User: The target is a phosphotransferase from Couchioplanes caeruleus.

Target sequence: MVALSSESVAAWSGIELVERLAGGARNEVVLARRGGRRVVVRRSARSLAALEWELDLLNHLASHGIGVPRLVATDDGRRHVDGVQVHEFVDGRRPRDRPDRQR

Starting nanobody binder, numbered sequentially: EVQLVESGGGLVQAGDSLRLSCTASGRIFSTAIFAWFRQAPGKEREFVSVIKWSNGSTDYADSVRGRFSISADSAKNTVYLQMNSLKPEDTAVYYCAVVNLYYHGSHGVLSFNAHWGQGTQVTVSS

The two are predicted to dock like this:
């Protein structure tokens, strides 16, 4: 599997990859910018069906007021492309209407 | 890694009650959110209920509100779905899911890990 690159996010206009983040055994996570705003690019190793389940769950959590990173659709309205998804940046270091912090 | 095991499914008659259990192994964060989904034959998977691990707040799909109740036993890493006044329309495979929310990397980027169980069959005969 090739590392996330600008080609990986071509379906979202204006994304500039900034910094690969350490962590997640099953997910590749890259901090990025879009139009001066921070976004988070994530590639899942899961099957497409499992990814759809995950995104449906996150969407439902957001509808219940839980502060999860909201999905940014592609320019043509898709939720993901080849396991790649883009989410809004949520800064967990600043007080907000937020879920519990992890230690 | 987190694994979820659902149990408690079975064949029951309309009007009966049934309690499903979902036991998690692995690390469950205080930020975890558990949910039940179900999928009937030939239909899309649909939301049933959600519970926040941290404070026990809940919500339900309209089709089950007033009949189903979600609860948690944090000491046992277990979530329950009490299903009362069951109807044939409740026939489905029921899936438990969990999302752990955490701050990723030195930038404090909010991130998540989600996991699903394999499901447990509930069949409600008339």
């Amino acid at each position: 599997m090739v590392a996330l690159s600008s080609e990986s996010v071509a379906a979202w206009s204006g994304i500039e990859l900034v910094e690969r983040l350490a962590g997640g055994a099953r997910n590749e996570v890259v901090l990025a910018r879009r139009g001066g705003r921070r976004v988070v690019v994530r590639r899942s190793a899961r099957s497409l069906a499992a990814l759809e389940w995950e995104l449906d769950l996150l969407n439902h959590l957001a509808s219940h007021g839980i502060g999860v990173p909201r999905l940014v659709a592609t320019d043509d309205g898709r939720r993901h492309v080849d396991g790649v998804q883009v989410h809004e940046f949520v800064d967990g270091r600043r007080p907000r209407d937020r879920p519990d912090r992890q230690r | 890694e987190v694994q979820l095991v659902e149990s408690g499914g079975g064949l029951v008659q309309a009007g009966d009650s049934l309690r499903l259990s979902c036991t998690a192994s692995g690390r469950i964060f205080s930020t975890a959110i558990f949910a039940w989904f179900r999928q009937a034959p030939g239909k899309e998977r649909e939301f049933v209920s959600v519970i926040k691990w941290s404070n026990g707040s809940t919500d339900y799909a309209d089709s089950v509100r007033g009949r189903f109740s979600i609860s948690a036993d944090s000491a046992k890493n277990t979530v329950y779905l009490q299903m009362n006044s069951l109807k044939p329309e409740d026939t489905a495979v029921y899936y438990c899911a969990v999302v752990n929310l955490y701050y990723h990397g030195s930038h404090g980027v909010l991130s998540f890990n989600a996991h699903w169980g394999q499901g447990t069959q509930v069949t409600v005969s008339s």

Reply: All structures here are models, so every effect on binding is a prediction rather than a measurement.

User: The first round makes the binder replacements Leu101Ile, His107Lys and Leu110Gly. Leu101 touches target Val68, His107 meets target Glu19, Leu31 and Arg93, and Leu110 lies against target Pro69 and Val90. Which way, if any, does binding move?

Reply: Downward, by prediction. Ile101 keeps its contact and Lys107 forms a salt bridge with target Glu19, but the binder shifts. Gly110 loses leucine's packing and its backbone hydrogen bond to target Val90, which may loosen the CDR3 loop.

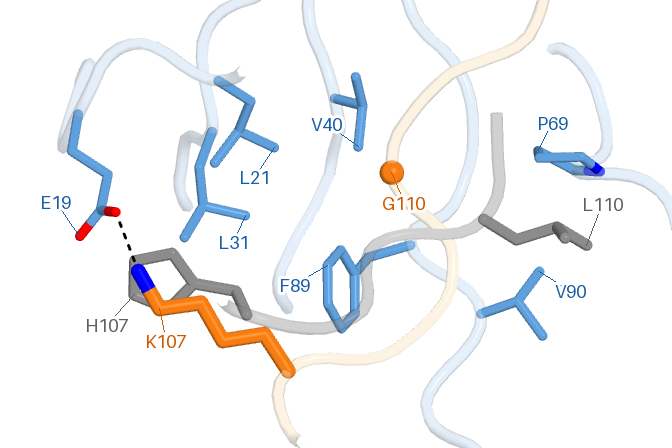
His107Lys and Leu110Gly near target Glu19, Pro69 and Val90, with old side chains gray, new ones orange and target residues blue. Each close-up shows one of several predicted models, with close polar atoms joined by dashes; the text follows the consensus of the predictions, so the two can differ.

User: Do Arg27Met, Ala35Leu and Ala97Val help or hurt? Arg27 has no steady partner, Ala35 grazes target Leu57, and Ala97 rests on it.

Reply: Neither, in the models, so the parent sequence stands. Met27 stays free, Val97 keeps target Leu57, and Leu35 reaches target Leu61. Binder Ile33 and Val99 each give up contact there, suggesting that packing is merely redistributed.

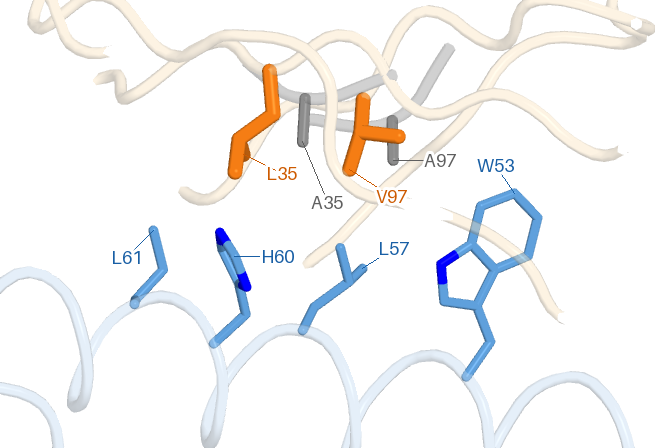
Ala97Val and Ala35Leu beside target Leu57 and Leu61.

User: Tyr103 touches target Gly92 and Arg101, while Phe112 sits among target Arg42, Glu54, Leu58 and His87. Do Tyr103Pro and Phe112Tyr disrupt association?

Reply: No, predicted association improves, and this becomes the parent sequence. Pro103 lies against target Gly92 and Arg93, while Tyr112 retains most of the ring's packing and hydrogen-bonds to target Glu54. Proline may stiffen the loop, and the added hydroxyl suits a partly polar pocket, though either could account for the gain.

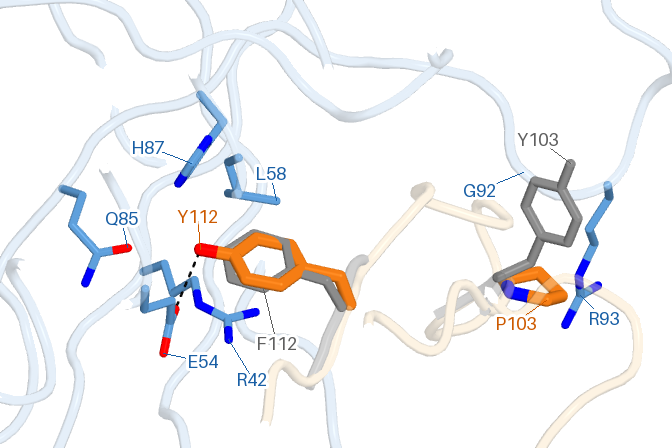
Phe112Tyr and Tyr103Pro with target Arg42, Glu54, Leu58, Gly92 and Arg93.

User: Where do Val50Thr, Leu101Phe and Gly108Asn take binding? Val50 covers target Leu61 and Ile66, Leu101 skims target Gly67 through Pro69, and Gly108 bonds backbone to backbone with target Gly92.

Reply: Predicted binding stays about level, so none is kept. Phe101 packs against target Leu58, Leu61 and Val68, and Asn108 adds target Arg93. Polar Thr50 loses most of valine's hydrophobic contact, perhaps cancelling those gains.

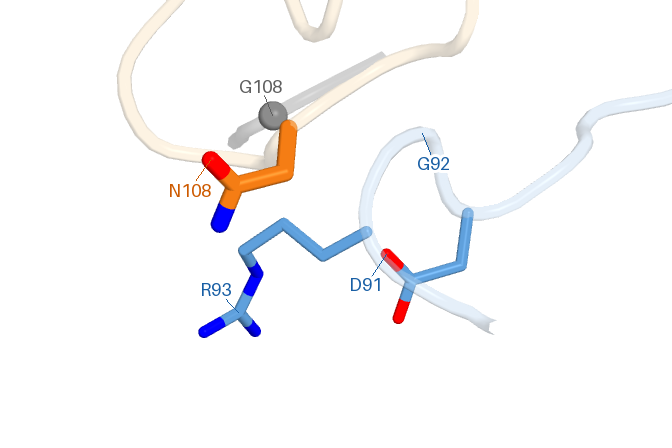
Gly108Asn beside target Asp91, Gly92 and Arg93.

User: Lys52 leans on target Ile66, and Leu110 on target Pro69, Val90 and Gly92. Are Lys52Arg and Leu110Val a help or a hindrance?

Reply: A predicted hindrance, and both are dropped. Arg52 trades its packing for a salt bridge with target Asp97. Val110 keeps the backbone bond, but both it and binder Pro103 lose target Gly92, so the shorter side chain may support the loop less well.

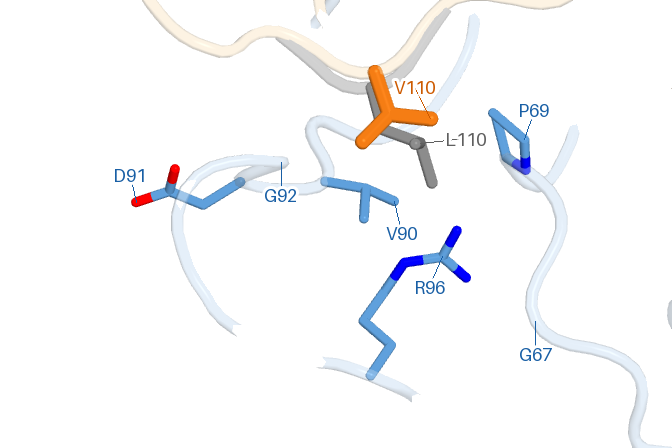
Leu110Val near target Pro69, Val90 and Gly92.

User: Do Leu101Val and His104Tyr interfere with association? Leu101 only skims the target, while His104 touches target Leu21 and Val29 and hydrogen-bonds to the backbone of target Ala22.

Reply: Yes, modelled association weakens, and the parent sequence stays. Val101 remains marginal, and Tyr104 preserves histidine's interactions while adding packing against target Ala22. These contacts do not explain the decline.

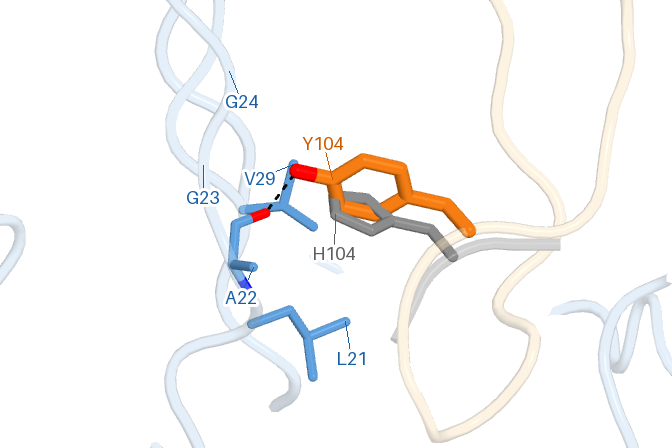
His104Tyr against target Leu21, Ala22 and Val29.

User: His104Tyr now comes with Tyr112Gln. His104 has the same partners, and Tyr112 nestles among target Arg42, Glu54, Leu58 and Pro69. In what direction does binding go?

Reply: Downward, the models say, so neither is retained. Tyr104 moves its hydrogen bond to the backbone of target Gly24. Gln112 bonds to target His87 but loses the Glu54 bond and packs only against Leu58, probably underfilling the pocket.

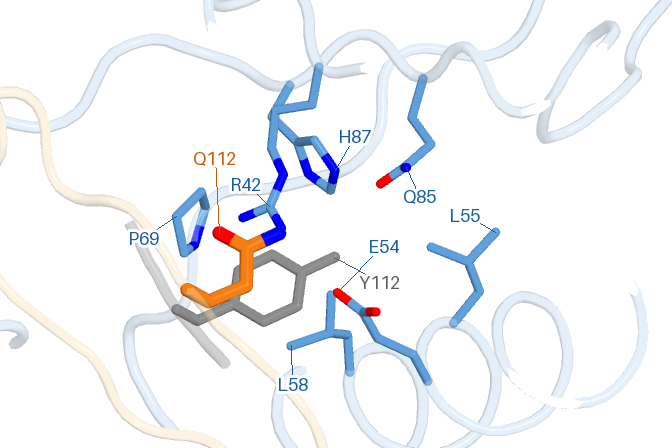
Tyr112Gln among target Arg42, Glu54, Leu58 and His87.

User: What about Val99Phe, Leu110Val and Tyr112Asp: help or harm? Val99 contacts target Leu57 and Leu61, Leu110 lies along target Val90, and Tyr112 bonds to target Glu54.

Reply: Severe predicted harm, and all are discarded. The binder has no reliable placement, so new contacts are unknown. Aspartate near target Glu54 could be repelled, and phenylalanine could crowd the helix, but these are guesses.

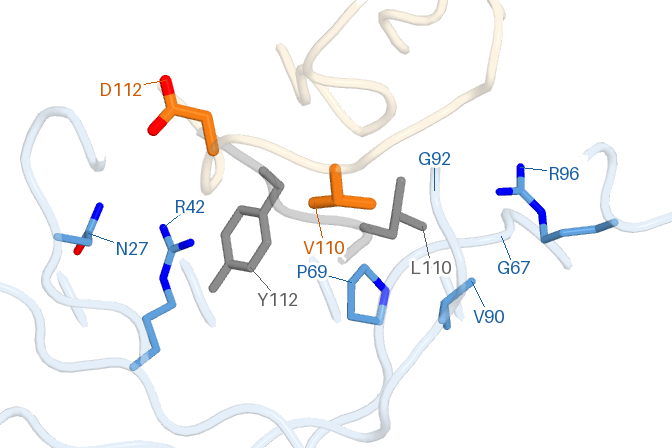
Tyr112Asp and Leu110Val laid onto the parent sequence's pose, near target Arg42, Pro69 and Val90.

User: His104 sits by target Leu21, Ala22 and Val29. Ala114 touches target Glu54, and its backbone bonds to target Arg46. Do His104Val and Ala114Asp disrupt association?

Reply: No, they are predicted to promote it, giving a new parent sequence. Val104 merely brushes target Leu21, while Asp114 forms salt bridges with target Arg26 and Arg46. Those positive charges may outweigh repulsion from target Glu54, although valine's share is unresolved.

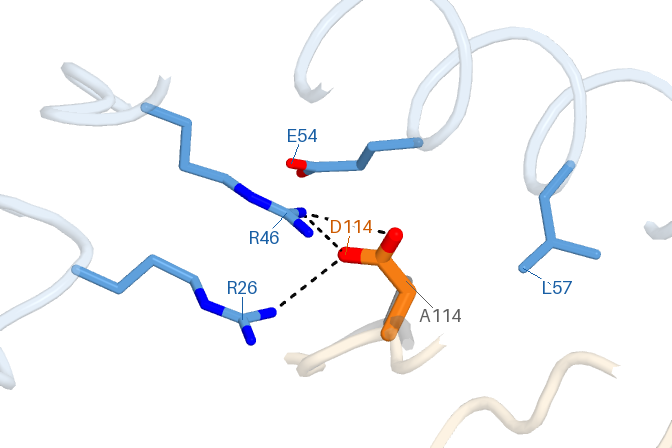
Ala114Asp with target Arg26, Arg46 and Glu54.

User: How does binding move with Tyr102Trp, Ser111Asn and Asn113Asp? Tyr102 lacks a steady partner, Ser111 hydrogen-bonds to target Arg42, and Asn113 grazes target Arg26 and Asn27.

Reply: Upward, by prediction, and all three enter the parent sequence. Trp102 still has no steady contact, Asn111 preserves the hydrogen bond, and Asp113 forms a salt bridge with target Arg26. That charge pairing is a plausible cause, though it is not tested alone.

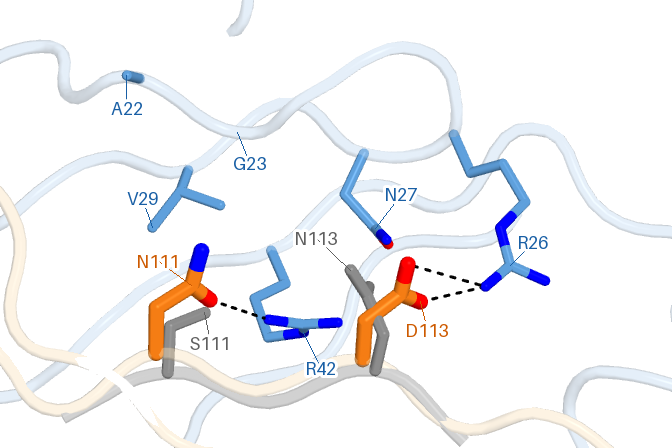
Ser111Asn and Asn113Asp near target Arg26, Asn27 and Arg42.

User: Do Pro103Tyr and Asp113Thr help or hurt? Pro103 rests against target Gly92 and Arg93, and Asp113 pairs with target Arg26.

Reply: They hurt greatly in the models and are set aside. Tyr103 keeps only target Gly92, neutral Thr113 loses the salt bridge, and binder Asp114 loses its backbone bond to target Arg26. Both loop rigidity and charge pairing may suffer.

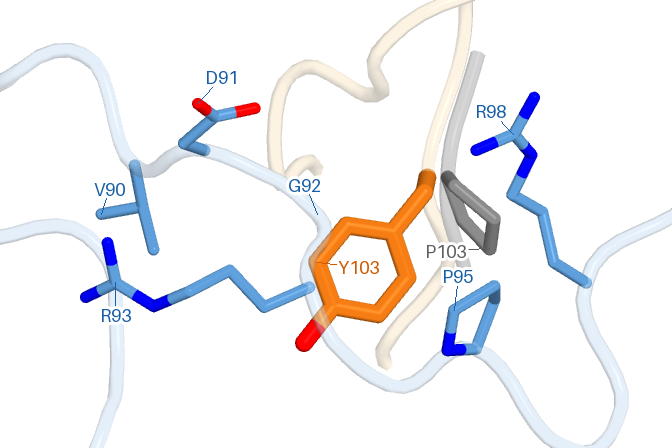
Pro103Tyr beside target Gly92 and Arg93.

User: Is association disturbed by Asp59Glu, Pro103Tyr and Tyr112Arg? Asp59 hydrogen-bonds to target His64, Pro103 meets target Gly92 and Arg93, and Tyr112 bonds to target Arg42 and Glu54.

Reply: Yes, predicted association falls sharply, so the parent sequence remains. Glu59 scarcely reaches target His64, and Tyr103 again loses target Arg93. Arg112 pairs with target Glu54 but brings positive charge beside target Arg42. That repulsion may contribute as the binder shifts and Leu110 loses its backbone bond to target Val90.

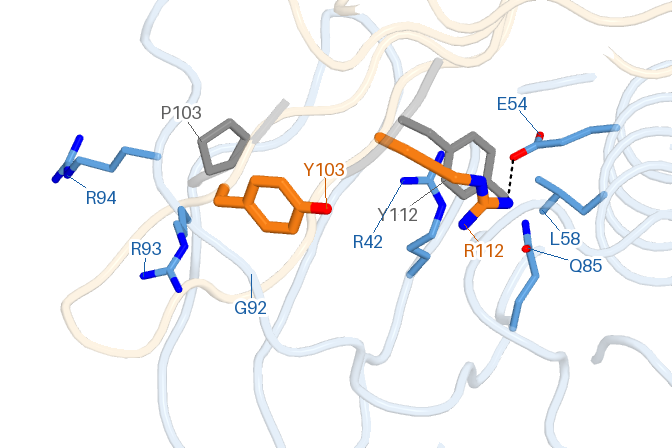
Tyr112Arg and Pro103Tyr with target Arg42, Glu54, Gly92 and Arg93.

User: Ala35 grazes target Leu57, while Asp114 engages target Arg26 and Arg46 close to Glu54. Which way do Ala35Leu and Asp114Gly push binding?

Reply: Neither way appreciably, by prediction, and they are not adopted. Leu35 reaches target Leu61 as binder Val50 loses it. Gly114 makes backbone bonds to target Arg46 and Glu54, and binder Asp113 takes over the Arg46 salt bridge, which may make the charge at 114 dispensable.

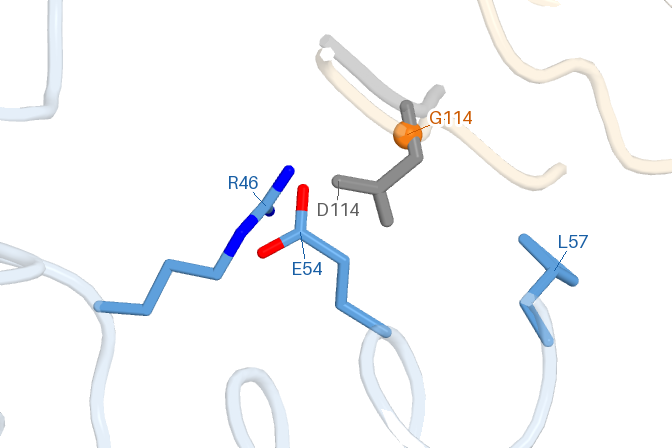
Asp114Gly near target Arg46 and Glu54.

User: Do Ser106Leu, Gly108Val and Asp114Trp benefit or impair binding? Ser106 hydrogen-bonds to target Glu19, Gly108 to the backbone of target Gly92, and Asp114 pairs with target Arg46.

Reply: They impair it heavily in the models, and none carries forward. Trp114 spreads over the target helix from Trp53 to Leu61, but the salt bridge disappears, as do the hydrogen bonds at 106 and 108. Added hydrophobic bulk apparently cannot replace those polar interactions.

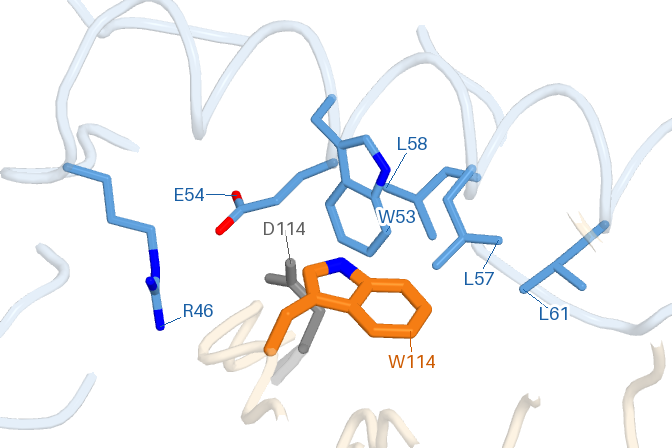
Asp114Trp against target Trp53, Glu54, Leu57 and Leu61.

User: Would Ala35Tyr and Asp59His disrupt association? Ala35 lightly touches target Leu57, and Asp59 hydrogen-bonds to target His64.

Reply: Yes, a decline is predicted, leaving the parent sequence unchanged. His59 touches target His64 without the hydrogen bond. Tyr35 packs against target Leu57 and Leu61, but binder Phe37, Phe47 and Val50 each lose a helix contact, suggesting that the ring crowds its neighbors.

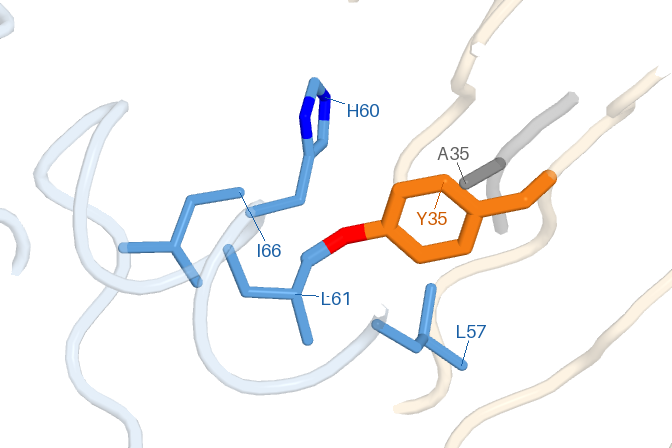
Ala35Tyr beside target Leu57, His60 and Leu61.

User: Val104 touches target Leu21, and Leu110 lies against target Val90 and Gly92. Where does binding go with Val104Tyr and Leu110Ile?

Reply: Steeply downward, by prediction, so both are dropped. Tyr104 adds target Ala22 and Val29, while Ile110 keeps the backbone bond and adds target Pro69. The contacts offer no explanation, though both tyrosine at 104 and branching near the backbone at 110 also accompany earlier declines.

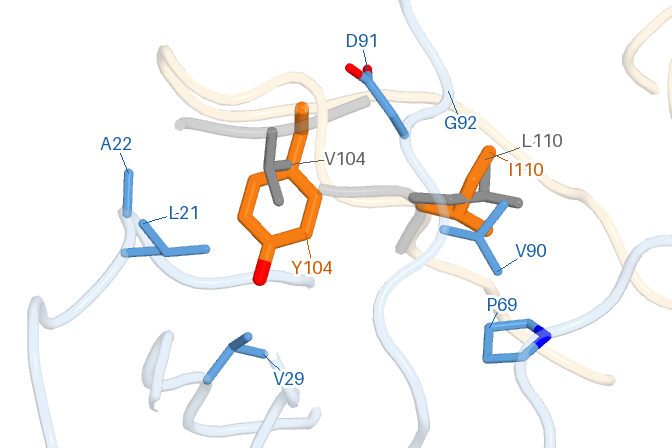
Leu110Ile and Val104Tyr with target Leu21, Val29, Pro69 and Val90.

User: Which design is best overall, and what does this target want?

Reply: The best comes from round ten, with a confidently modelled interface and far better predicted binding than the start. It carries Tyr102Trp, Tyr103Pro, His104Val, Ser111Asn, Phe112Tyr, Asn113Asp and Ala114Asp.

Final sequence: EVQLVESGGGLVQAGDSLRLSCTASGRIFSTAIFAWFRQAPGKEREFVSVIKWSNGSTDYADSVRGRFSISADSAKNTVYLQMNSLKPEDTAVYYCAVVNLWPVGSHGVLNYDDHWGQGTQVTVSS

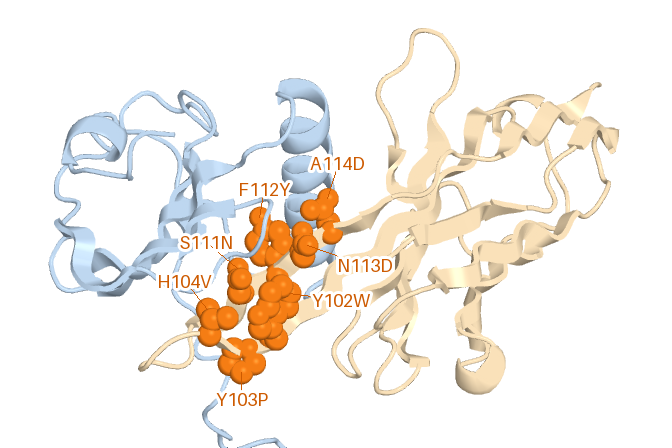
The final complex, with the target pale blue, the binder pale orange and side chains differing from the start as orange spheres.

The predictions favor a hydrophobic binder face, including Ile33, Phe37, Phe47, Val50, Val99 and Trp116, against the target's Trp53 to Ile66 stretch, with Asp59 bonding to target His64. Extra bulk at binder position 35 brings no predicted gain.

In CDR3, they favor Gly108 and Leu110 pairing with the backbone of target Gly92 and Val90, Ser106 bonding to target Glu19, rigid proline at 103 and compact valine at 104. Position 112 suits tyrosine, whose ring packs against target Leu58 while it bonds to target Arg42 and Glu54. Negative charge near target Arg26 and Arg46 is favored, particularly Asp113, while 114 also tolerates glycine.

Although the replacements always come in groups, the predictions argue against tyrosine at 103 or 104, replacing Leu110, giving up the ring at 112, and trading the loop's hydrogen bonds and salt bridges for hydrophobic bulk.